# Fitting a nanobody to a pirin family protein

An arginine sits in a surface loop of our target, a pirin family protein from Hyphomicrobiales. It offers a binder a positive charge, a long side chain to lean against and a backbone open to hydrogen bonding. Nearby loops and strands mix nonpolar side chains with glutamines.

Target sequence: MTVETSGLRGSGIVAPDTHLVQAQGPFQLRRIRPGISLGRSDDAGFGGLGLIDHARLQPGLVVRMHEHRNDEIISYMRSGRMQHTDSAGRSEVISPDRLMVMNAGSGFSHEEAVIGSDPIEMLQIFVRPDVANMEPDVQFIGLDEAERLNQWRLLTGPVGSGAPSFVRQAIYLYDTHVSAGVSIELPLVPGFDRWL

Starting nanobody sequence: QVQLVESGGGLVQSGDSLRLSCTASGRTADFDILGWYRQAPGKRRELVADIYSNDVTNYADSVKGRFTISRDNTKDTVYLQMNSLKPEDTAVYYCNAFDIPGIDKYWGKGTQVTVSS

Backbone model:
Amino acid sequence: MTVETSGLRGSGIVAPDTHLVQAQGPFQLRRIRPGISLGRSDDAGFGGLGLIDHARLQPGLVVRMHEHRNDEIISYMRSGRMQHTDSAGRSEVISPDRLMVMNAGSGFSHEEAVIGSDPIEMLQIFVRPDVANMEPDVQFIGLDEAERLNQWRLLTGPVGSGAPSFVRQAIYLYDTHVSAGVSIELPLVPGFDRWL
Amino acid sequence: QVQLVESGGGLVQSGDSLRLSCTASGRTADFDILGWYRQAPGKRRELVADIYSNDVTNYADSVKGRFTISRDNTKDTVYLQMNSLKPEDTAVYYCNAFDIPGIDKYWGKGTQVTVSS
Repeated sequence: MTVETSGLRGSGIVAPDTHLVQAQGPFQLRRIRPGISLGRSDDAGFGGLGLIDHARLQPGLVVRMHEHRNDEIISYMRSGRMQHTDSAGRSEVISPDRLMVMNAGSGFSHEEAVIGSDPIEMLQIFVRPDVANMEPDVQFIGLDEAERLNQWRLLTGPVGSGAPSFVRQAIYLYDTHVSAGVSIELPLVPGFDRWL
Repeated sequence: QVQLVESGGGLVQSGDSLRLSCTASGRTADFDILGWYRQAPGKRRELVADIYSNDVTNYADSVKGRFTISRDNTKDTVYLQMNSLKPEDTAVYYCNAFDIPGIDKYWGKGTQVTVSS
């Protein structure tokens, strides 16, 4: 999204050449820093949106136990399966059909392992919490593919919003699968900016 | 802070073996991916072999069956055993370490391997 300074306000297209790209062996990453993409020098993020990582991981890879602090992280899988194991002893498989949202707060550690023979493709969407050092939490939500066919599926919203998962910031996340030749309108949430 | 130091290169004849070592030093020596790359004159740096924290290994097709990557966590050292060396294996060999959560790569300065026919 690029903000135009003449005539029209509030929308734009951001070229991918502003992304940080890192690739090594079984690991590929494209990091979107929305503030940098909009030409800002004072903030790499965009409001409550900190950054978005687009990652590809090959079979057999394990990302070793590591800690997050004060990140609200939405792990959105396009393909493959990943085993999450955390410091609280919880172990869950995430996939295109199972969303993970981590509310890291004062500290949360986890390890992630690629399962099976299929590569992982995913987004990790980092949201800035509105209050630091809250209690850690993690959420796993089953997803039904039919709910996003040619319509917007609400995945995440603020605490109390009624979304199936929450982040502790004024951020809503939707996804969709649009068939060839079909048009759908963007979700309307009054008072919110949209990043696509 | 993290330094990777390669050793074990040299001049050998076709059919010989060499063992390369790479020792990591610094406050964090535990990495998600450790590996060996090589660069021959006029060519791009290419992966030779890597090893993950769970000991999964990968090899370039050109070295499969001849080279073996391994590590010793007690010495913060990764090894490349190179058997049945060919003149085509002549290159500077670089040690590499990658910390995925931090998105940090580290490279050694390289060690020359020369294989005469």

Every structure and binding verdict here comes from computation, not from experiment. Residues are numbered sequentially along each chain, without an antibody numbering scheme.

The arginine is target R64, and in the starting model the nanobody's first binding loop, CDR1, meets it with D30 and D32. CDR2 lies against target P26 and G60 through V62, while CDR3 spans target residues including Q22, Q24, F27, L29, V63 and H66. Each variant mutates the running best nanobody and is compared with it.

## 1. What does Y52W do?

Prediction: The modelled interaction gets stronger, and Y52W is carried forward.

In CDR2, tryptophan rests against target P26, G60 and L61, just as tyrosine does. With the partners unchanged, the gain may come from the larger ring covering this nonpolar patch more fully.

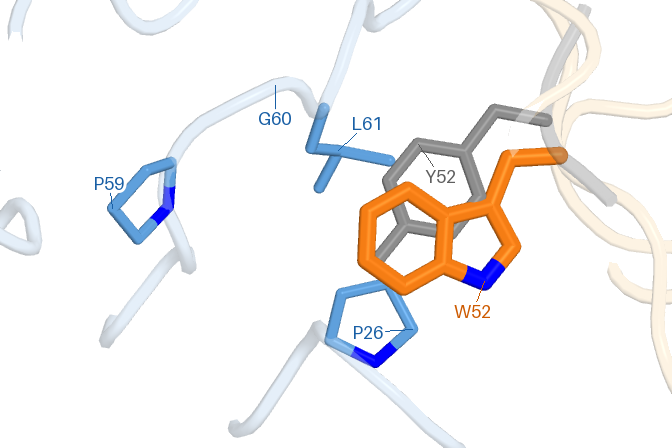
Y52W is shown with the old side chain in gray, the new one in orange and target P26, P59, G60 and L61 in blue. These views use one predicted model apiece and draw its polar contacts as dashes; some don't hold up in repeat predictions, and the text doesn't count them.

## 2. How do W52M and N96S fare?

Prediction: Predicted binding is reduced, so W52 and N96 stay.

Methionine keeps the tryptophan's partners, and serine still hydrogen-bonds to target Q24. Elsewhere, binder D32 gains a salt bridge to target R64, but binder S53 and K105 lose hydrogen bonds to target V62 and Q22. Those losses may outweigh the gain.

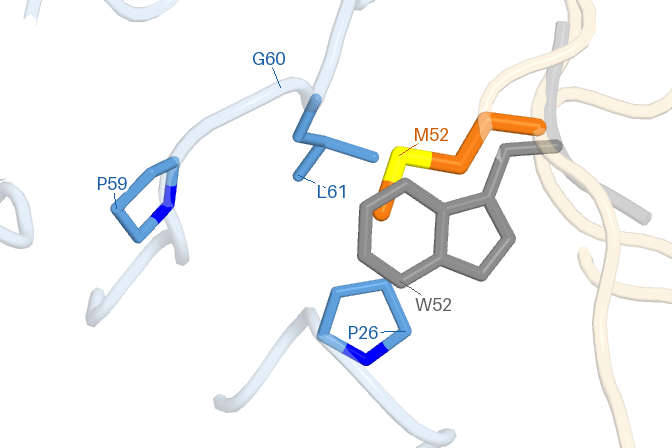
W52M is shown beside target P26, P59, G60 and L61.

## 3. What about D30Y with P101T?

Prediction: The pair is computed to be unfavorable and is dropped.

Tyrosine lies against target R64, as the aspartate does. In CDR3, proline touches target V63 and H66, whereas threonine reaches only H66. Losing the valine is a plausible cost, though neither mutation is tested alone.

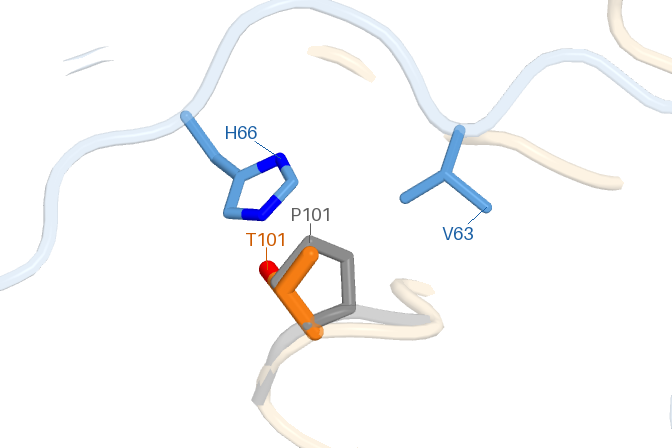
P101T appears with target V63 and H66.

## 4. What follows from F31L and D32L?

Prediction: The modelled interaction gets much weaker, and the running best stands.

The variant cannot be placed reliably on the target. Beforehand, binder F31 only grazes target R64, while D32 hydrogen-bonds to that arginine's backbone. A leucine side chain cannot make this bond, which may be part of the explanation.

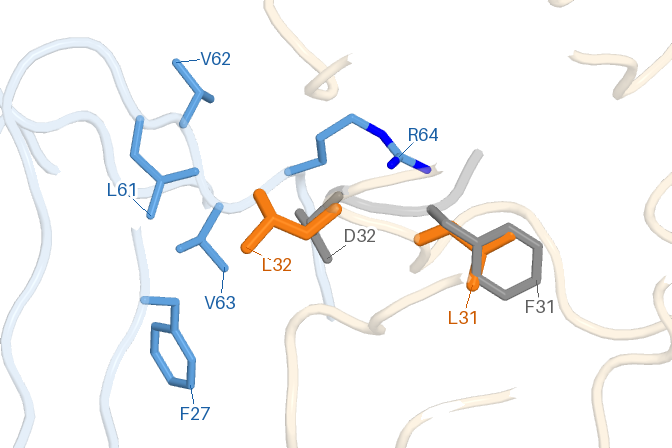
D32L and F31L are laid onto the earlier pose near target F27 and L61 through R64.

## 5. How do D32E and I103L affect the interface?

Prediction: Predicted binding is improved, and both mutations join the running best.

The longer glutamate keeps the bond to the target's R64 backbone and also reaches V63. Leucine stays against target F27 and L29 while giving up isoleucine's packing with Q22. Binder D99 also gains a salt bridge to R64, and binder P101 now touches that arginine as S53 leaves it. A closer fit around R64 may be the benefit.

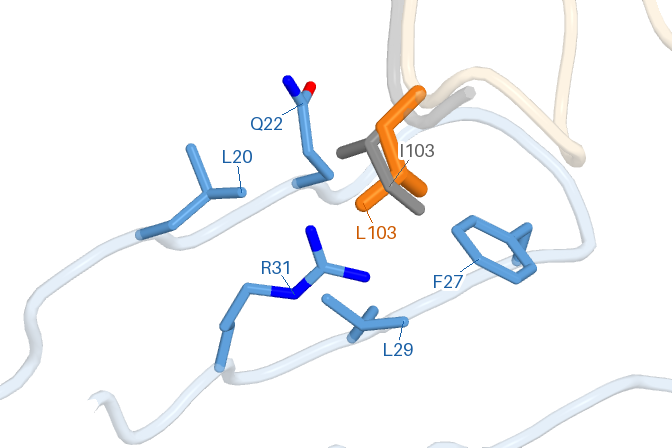
I103L is shown among target L20, Q22, F27, L29 and R31.

## 6. What happens with D30S, W52L and D104E?

Prediction: The combination is computed to be unfavorable and is set aside.

Serine gives up a salt bridge to target R64. Leucine touches target P26 but misses G25, which tryptophan reaches in the running best. Binder position 104 has no lasting contact either way, and K105 loses its bond to target Q22. Several small losses may be adding up.

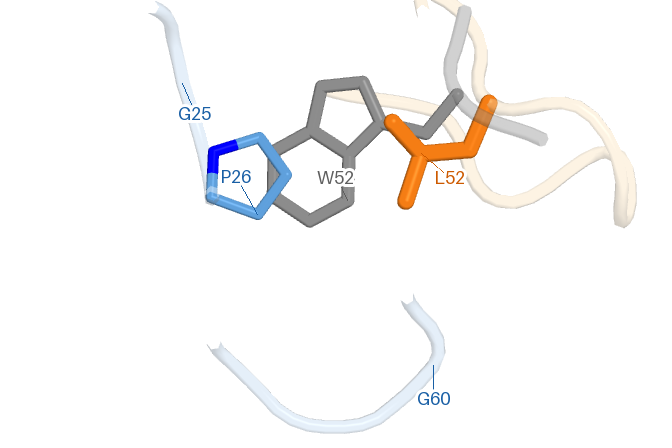
W52L appears beside target G25, P26 and G60.

## 7. Where do R27D, N54K and L103Y lead?

Prediction: The modelled interaction gets weaker, and none is kept.

R27D removes a positive charge near target R64, and lysine adds contacts with target V62 and V114. Tyrosine hydrogen-bonds to target R31 and D53 but leaves F27, while binder K105 loses its bond to target Q22. The new polar contacts may not repay those losses, since polar groups must shed water to pair up.

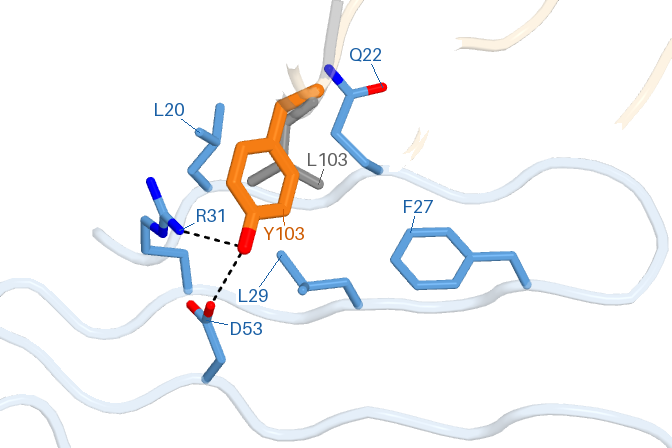
L103Y is shown with target Q22, F27, L29, R31 and D53.

## 8. What do A29F, D30T and N54T change?

Prediction: The set is computed to be favorable and becomes part of the running best.

Binder T54 preserves the hydrogen bond to the target's G60 backbone and adds contact with V62, a natural partner for threonine's methyl group. Binder F29 makes no consistent contact, and T30 gives up the salt bridge to target R64. Meanwhile, binder E32 settles against R64, W52 reaches target G60, and K105 bonds to the target's A23 backbone. The credit cannot be assigned to one mutation.

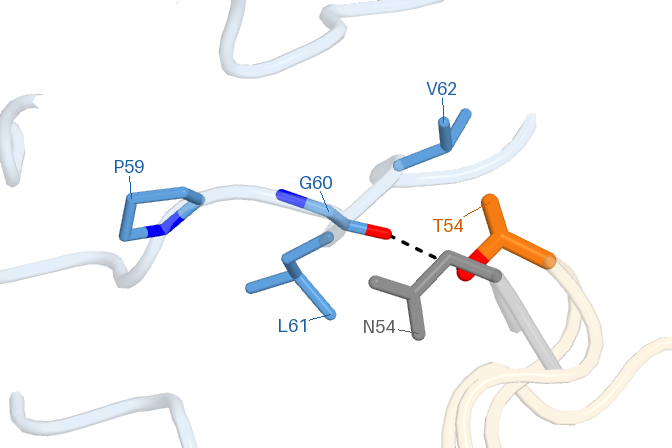
N54T appears alongside target P59, G60, L61 and V62.

## 9. How do T30I, E32S and S53T compare?

Prediction: Predicted binding is sharply reduced, so the variant is discarded.

Isoleucine gains contact with target R64, and binder position 53 still only brushes target V62. The short serine, however, loses glutamate's hold on target V63 and R64, including the backbone hydrogen bond. That looks like the likeliest cause.

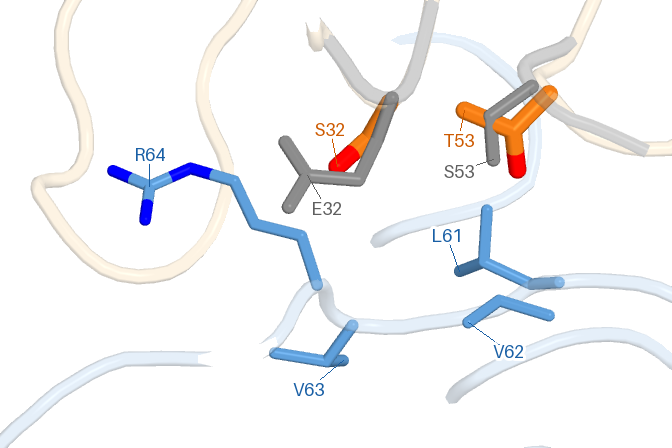
E32S and S53T are shown near target L61 through R64.

## 10. What comes of W52Y and P101Y?

Prediction: The modelled interaction gets far weaker, and W52 and P101 remain.

W52Y undoes the first variant's mutation, though the ring still covers target P26 and G60. Binder Y101 reaches target H68 and the E67 backbone, keeping H66 but abandoning V63 and R64. Compact proline may suit this spot better, although both mutations could contribute.

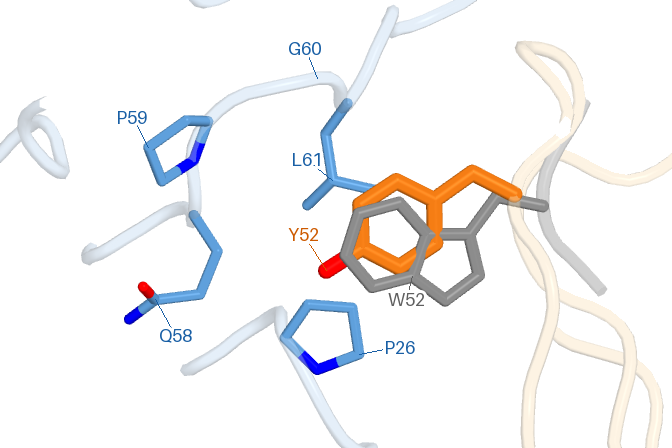
W52Y is shown with target P26 and Q58 through L61.

## 11. What about R27S, T30Q and P101G?

Prediction: Together they are computed to be strongly unfavorable and are not kept.

Serine removes a like charge near target R64, and glutamine leans against that arginine. But glycine only skims target V63 and H66, and binder D99 loses its salt bridge to R64. Replacing rigid proline with flexible glycine may loosen CDR3.

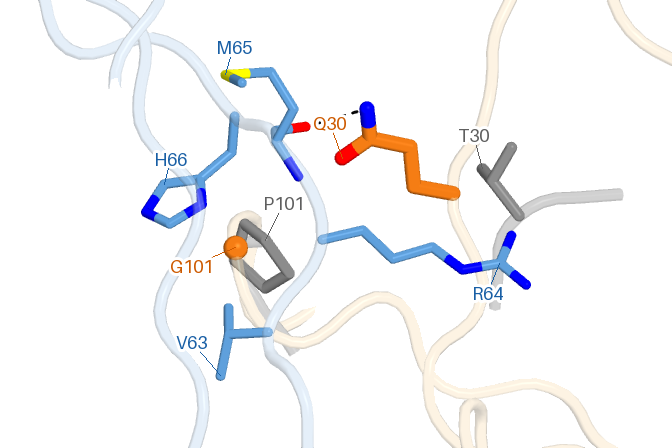
P101G and T30Q appear beside target V63 through H66.

## 12. How do T30W and D99E play out?

Prediction: Predicted binding is greatly reduced, leaving the running best in place.

Tryptophan gains packing and a backbone hydrogen bond with target R64, yet glutamate fails to keep aspartate's salt bridge there. Binder N96 and F98 also lose touch with target Q24. Since D99E preserves charge, the salt bridge may depend on geometry, disturbed by the longer acid or the bulky ring.

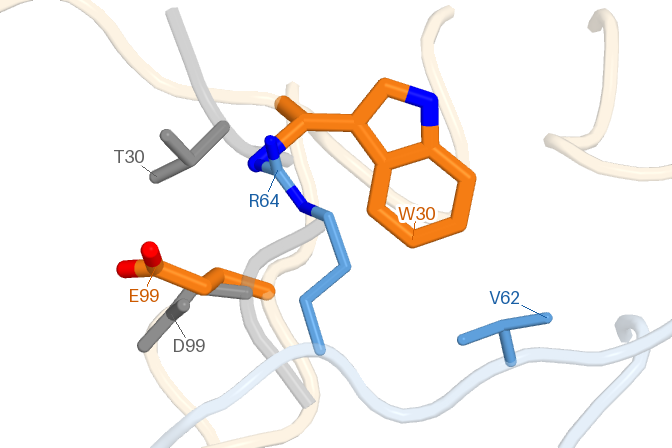
T30W and D99E are shown with target V62 and R64.

## 13. What do E32Q, D99N and P101L do?

Prediction: The modelled interaction gets much weaker, and all three are dropped.

No trustworthy binding arrangement emerges, so there are no new contacts to read. All three original residues touch target R64. Turning both acids into neutral amides while replacing the proline probably undermines that grip.

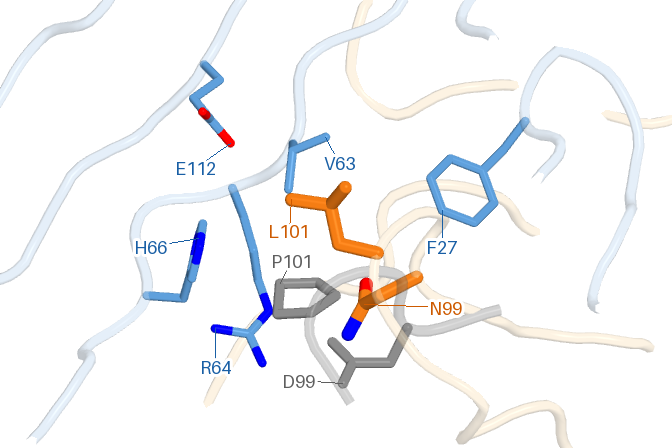
P101L and D99N are overlaid on the earlier pose with target F27, V63, R64, H66 and E112.

## 14. What is the effect of E32R alone?

Prediction: This mutation is computed to be highly unfavorable, so E32 stays.

The model no longer finds a convincing complex. Glutamate lies against target V63 and R64 and bonds to the R64 backbone. Arginine would bring extra bulk and a like charge to that spot, and either could interfere. Here the loss traces to a single position.

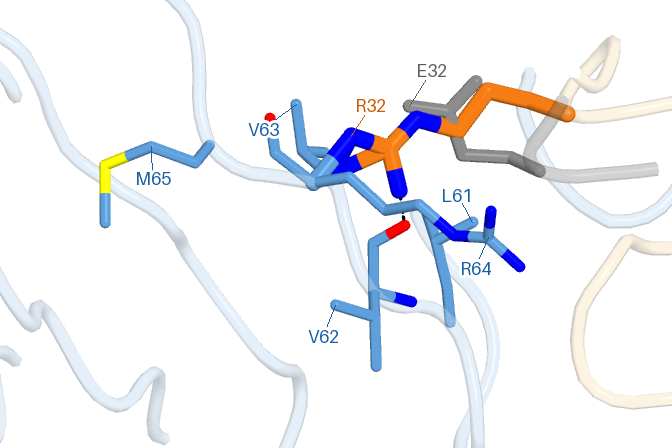
E32R appears near target L61 through M65.

## 15. How do T30S, I33M and S53A fare?

Prediction: Predicted binding falls steeply, and the variant is set aside.

Binder positions 30 and 53 are marginal contacts before and after, but methionine loses isoleucine's contacts with target Q24 and P26. The nanobody shifts, and its E32 and T54 lose their bonds to the target backbone. Branched isoleucine may help hold it in register.

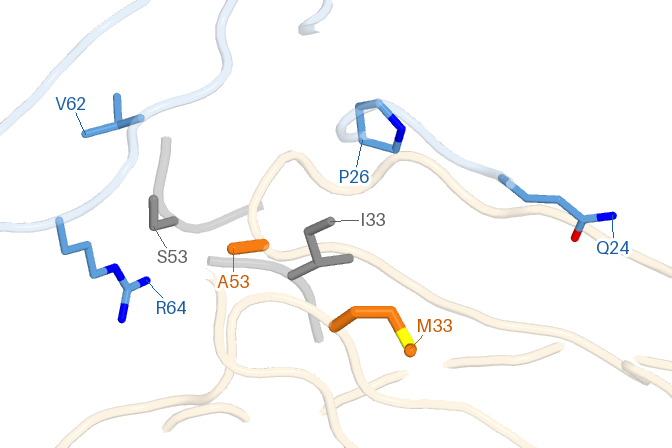
I33M and S53A are shown with target Q24, P26, V62 and R64.

## 16. What happens with I33Q, P101H and L103W?

Prediction: The modelled interaction gets far weaker, so nothing carries forward.

The variant's placement is too uncertain to interpret. In the running best, binder I33 meets target Q24 and P26, P101 meets target V63, R64 and H66, and L103 rests on target F27 and L29. More polar or bulkier replacements may fit these surfaces poorly.

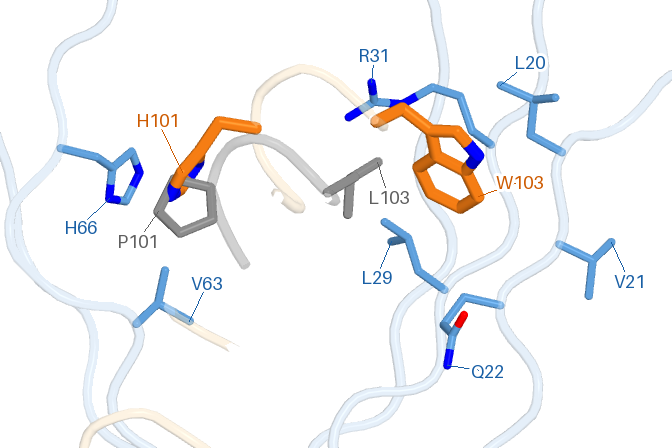
L103W and P101H appear with target Q22, L29, R31, V63 and H66.

## 17. Where do R27H and D99G lead?

Prediction: The pair is computed to be strongly unfavorable and is left behind.

Histidine removes the like charge near target R64, but glycine erases the salt bridge to it. Binder K105 also loses contact with target A23 and Q24. Any relief from repulsion seems too small to compensate.

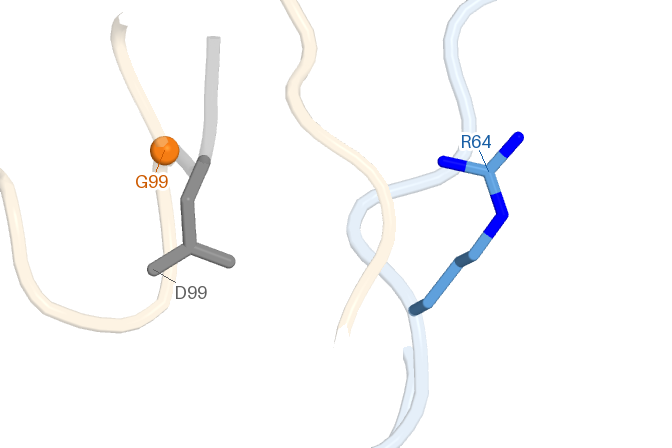
D99G is shown beside target R64.

## 18. What do T30I and W52L change?

Prediction: Predicted binding is essentially unchanged, and the running best is retained.

Like threonine, isoleucine only grazes target R64. Leucine covers target P26 and G60 and adds L61. Binder F29 also reaches R64, while binder R27 no longer sits close to it. Leucine may be adequate in this setting, or those other changes may offset a cost.

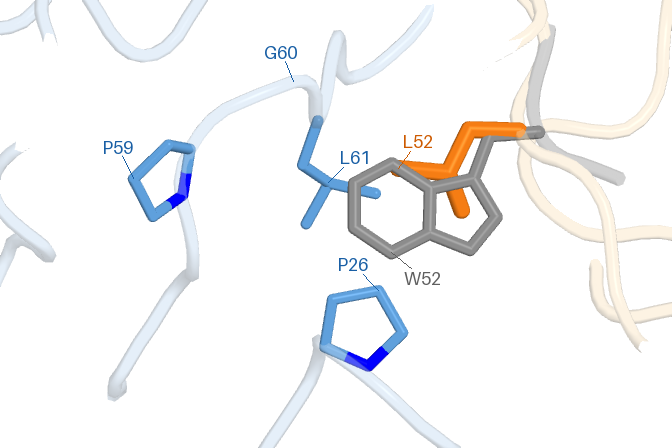
W52L appears with target P26, P59, G60 and L61.

## What does this target want from a binder?

The best design overall is variant 8, carrying A29F, D30T, D32E, Y52W, N54T and I103L. Its predicted binding is far stronger than the starting nanobody's, and its interface is modelled with confidence.

Final sequence: QVQLVESGGGLVQSGDSLRLSCTASGRTFTFEILGWYRQAPGKRRELVADIWSTDVTNYADSVKGRFTISRDNTKDTVYLQMNSLKPEDTAVYYCNAFDIPGLDKYWGKGTQVTVSS

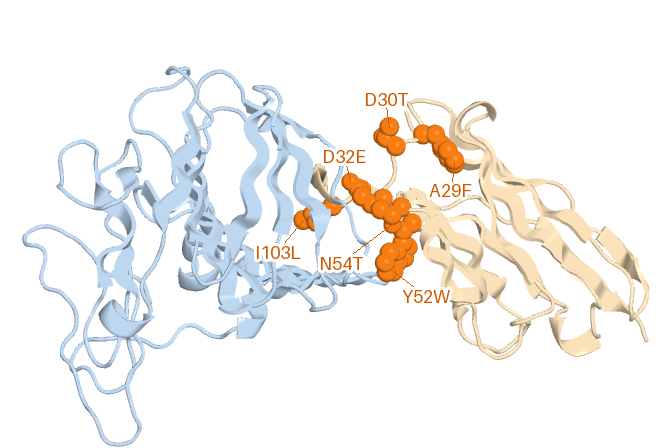
The final complex shows the target in pale blue and the binder in pale orange, with side chains that differ from the start as orange spheres.

Around target R64, the predictions favor acids with distinct jobs: glutamate at binder position 32 to bond with the backbone, and aspartate at 99 to form the salt bridge. Proline at 101 completes this grip against target V63, R64 and H66. An acid at binder position 30 appears dispensable.

On the nonpolar surfaces, they favor binder I33 and W52 against target P26, with L103 against target F27 and L29. Tryptophan outperforms tyrosine at 52, although leucine holds level when paired with T30I. Binder F98 and I100 also cover target F27 but are never mutated. Polar binder residues supply further hydrogen bonds: T54 to target G60, N96 to target Q24, and K105 to target Q22 and A23.

The predictions argue most directly against arginine at binder position 32. From variants with several mutations, they also suggest avoiding the loss of the acid at 32, any of the tested replacements for I33, D99 or P101, and large aromatic rings at 103.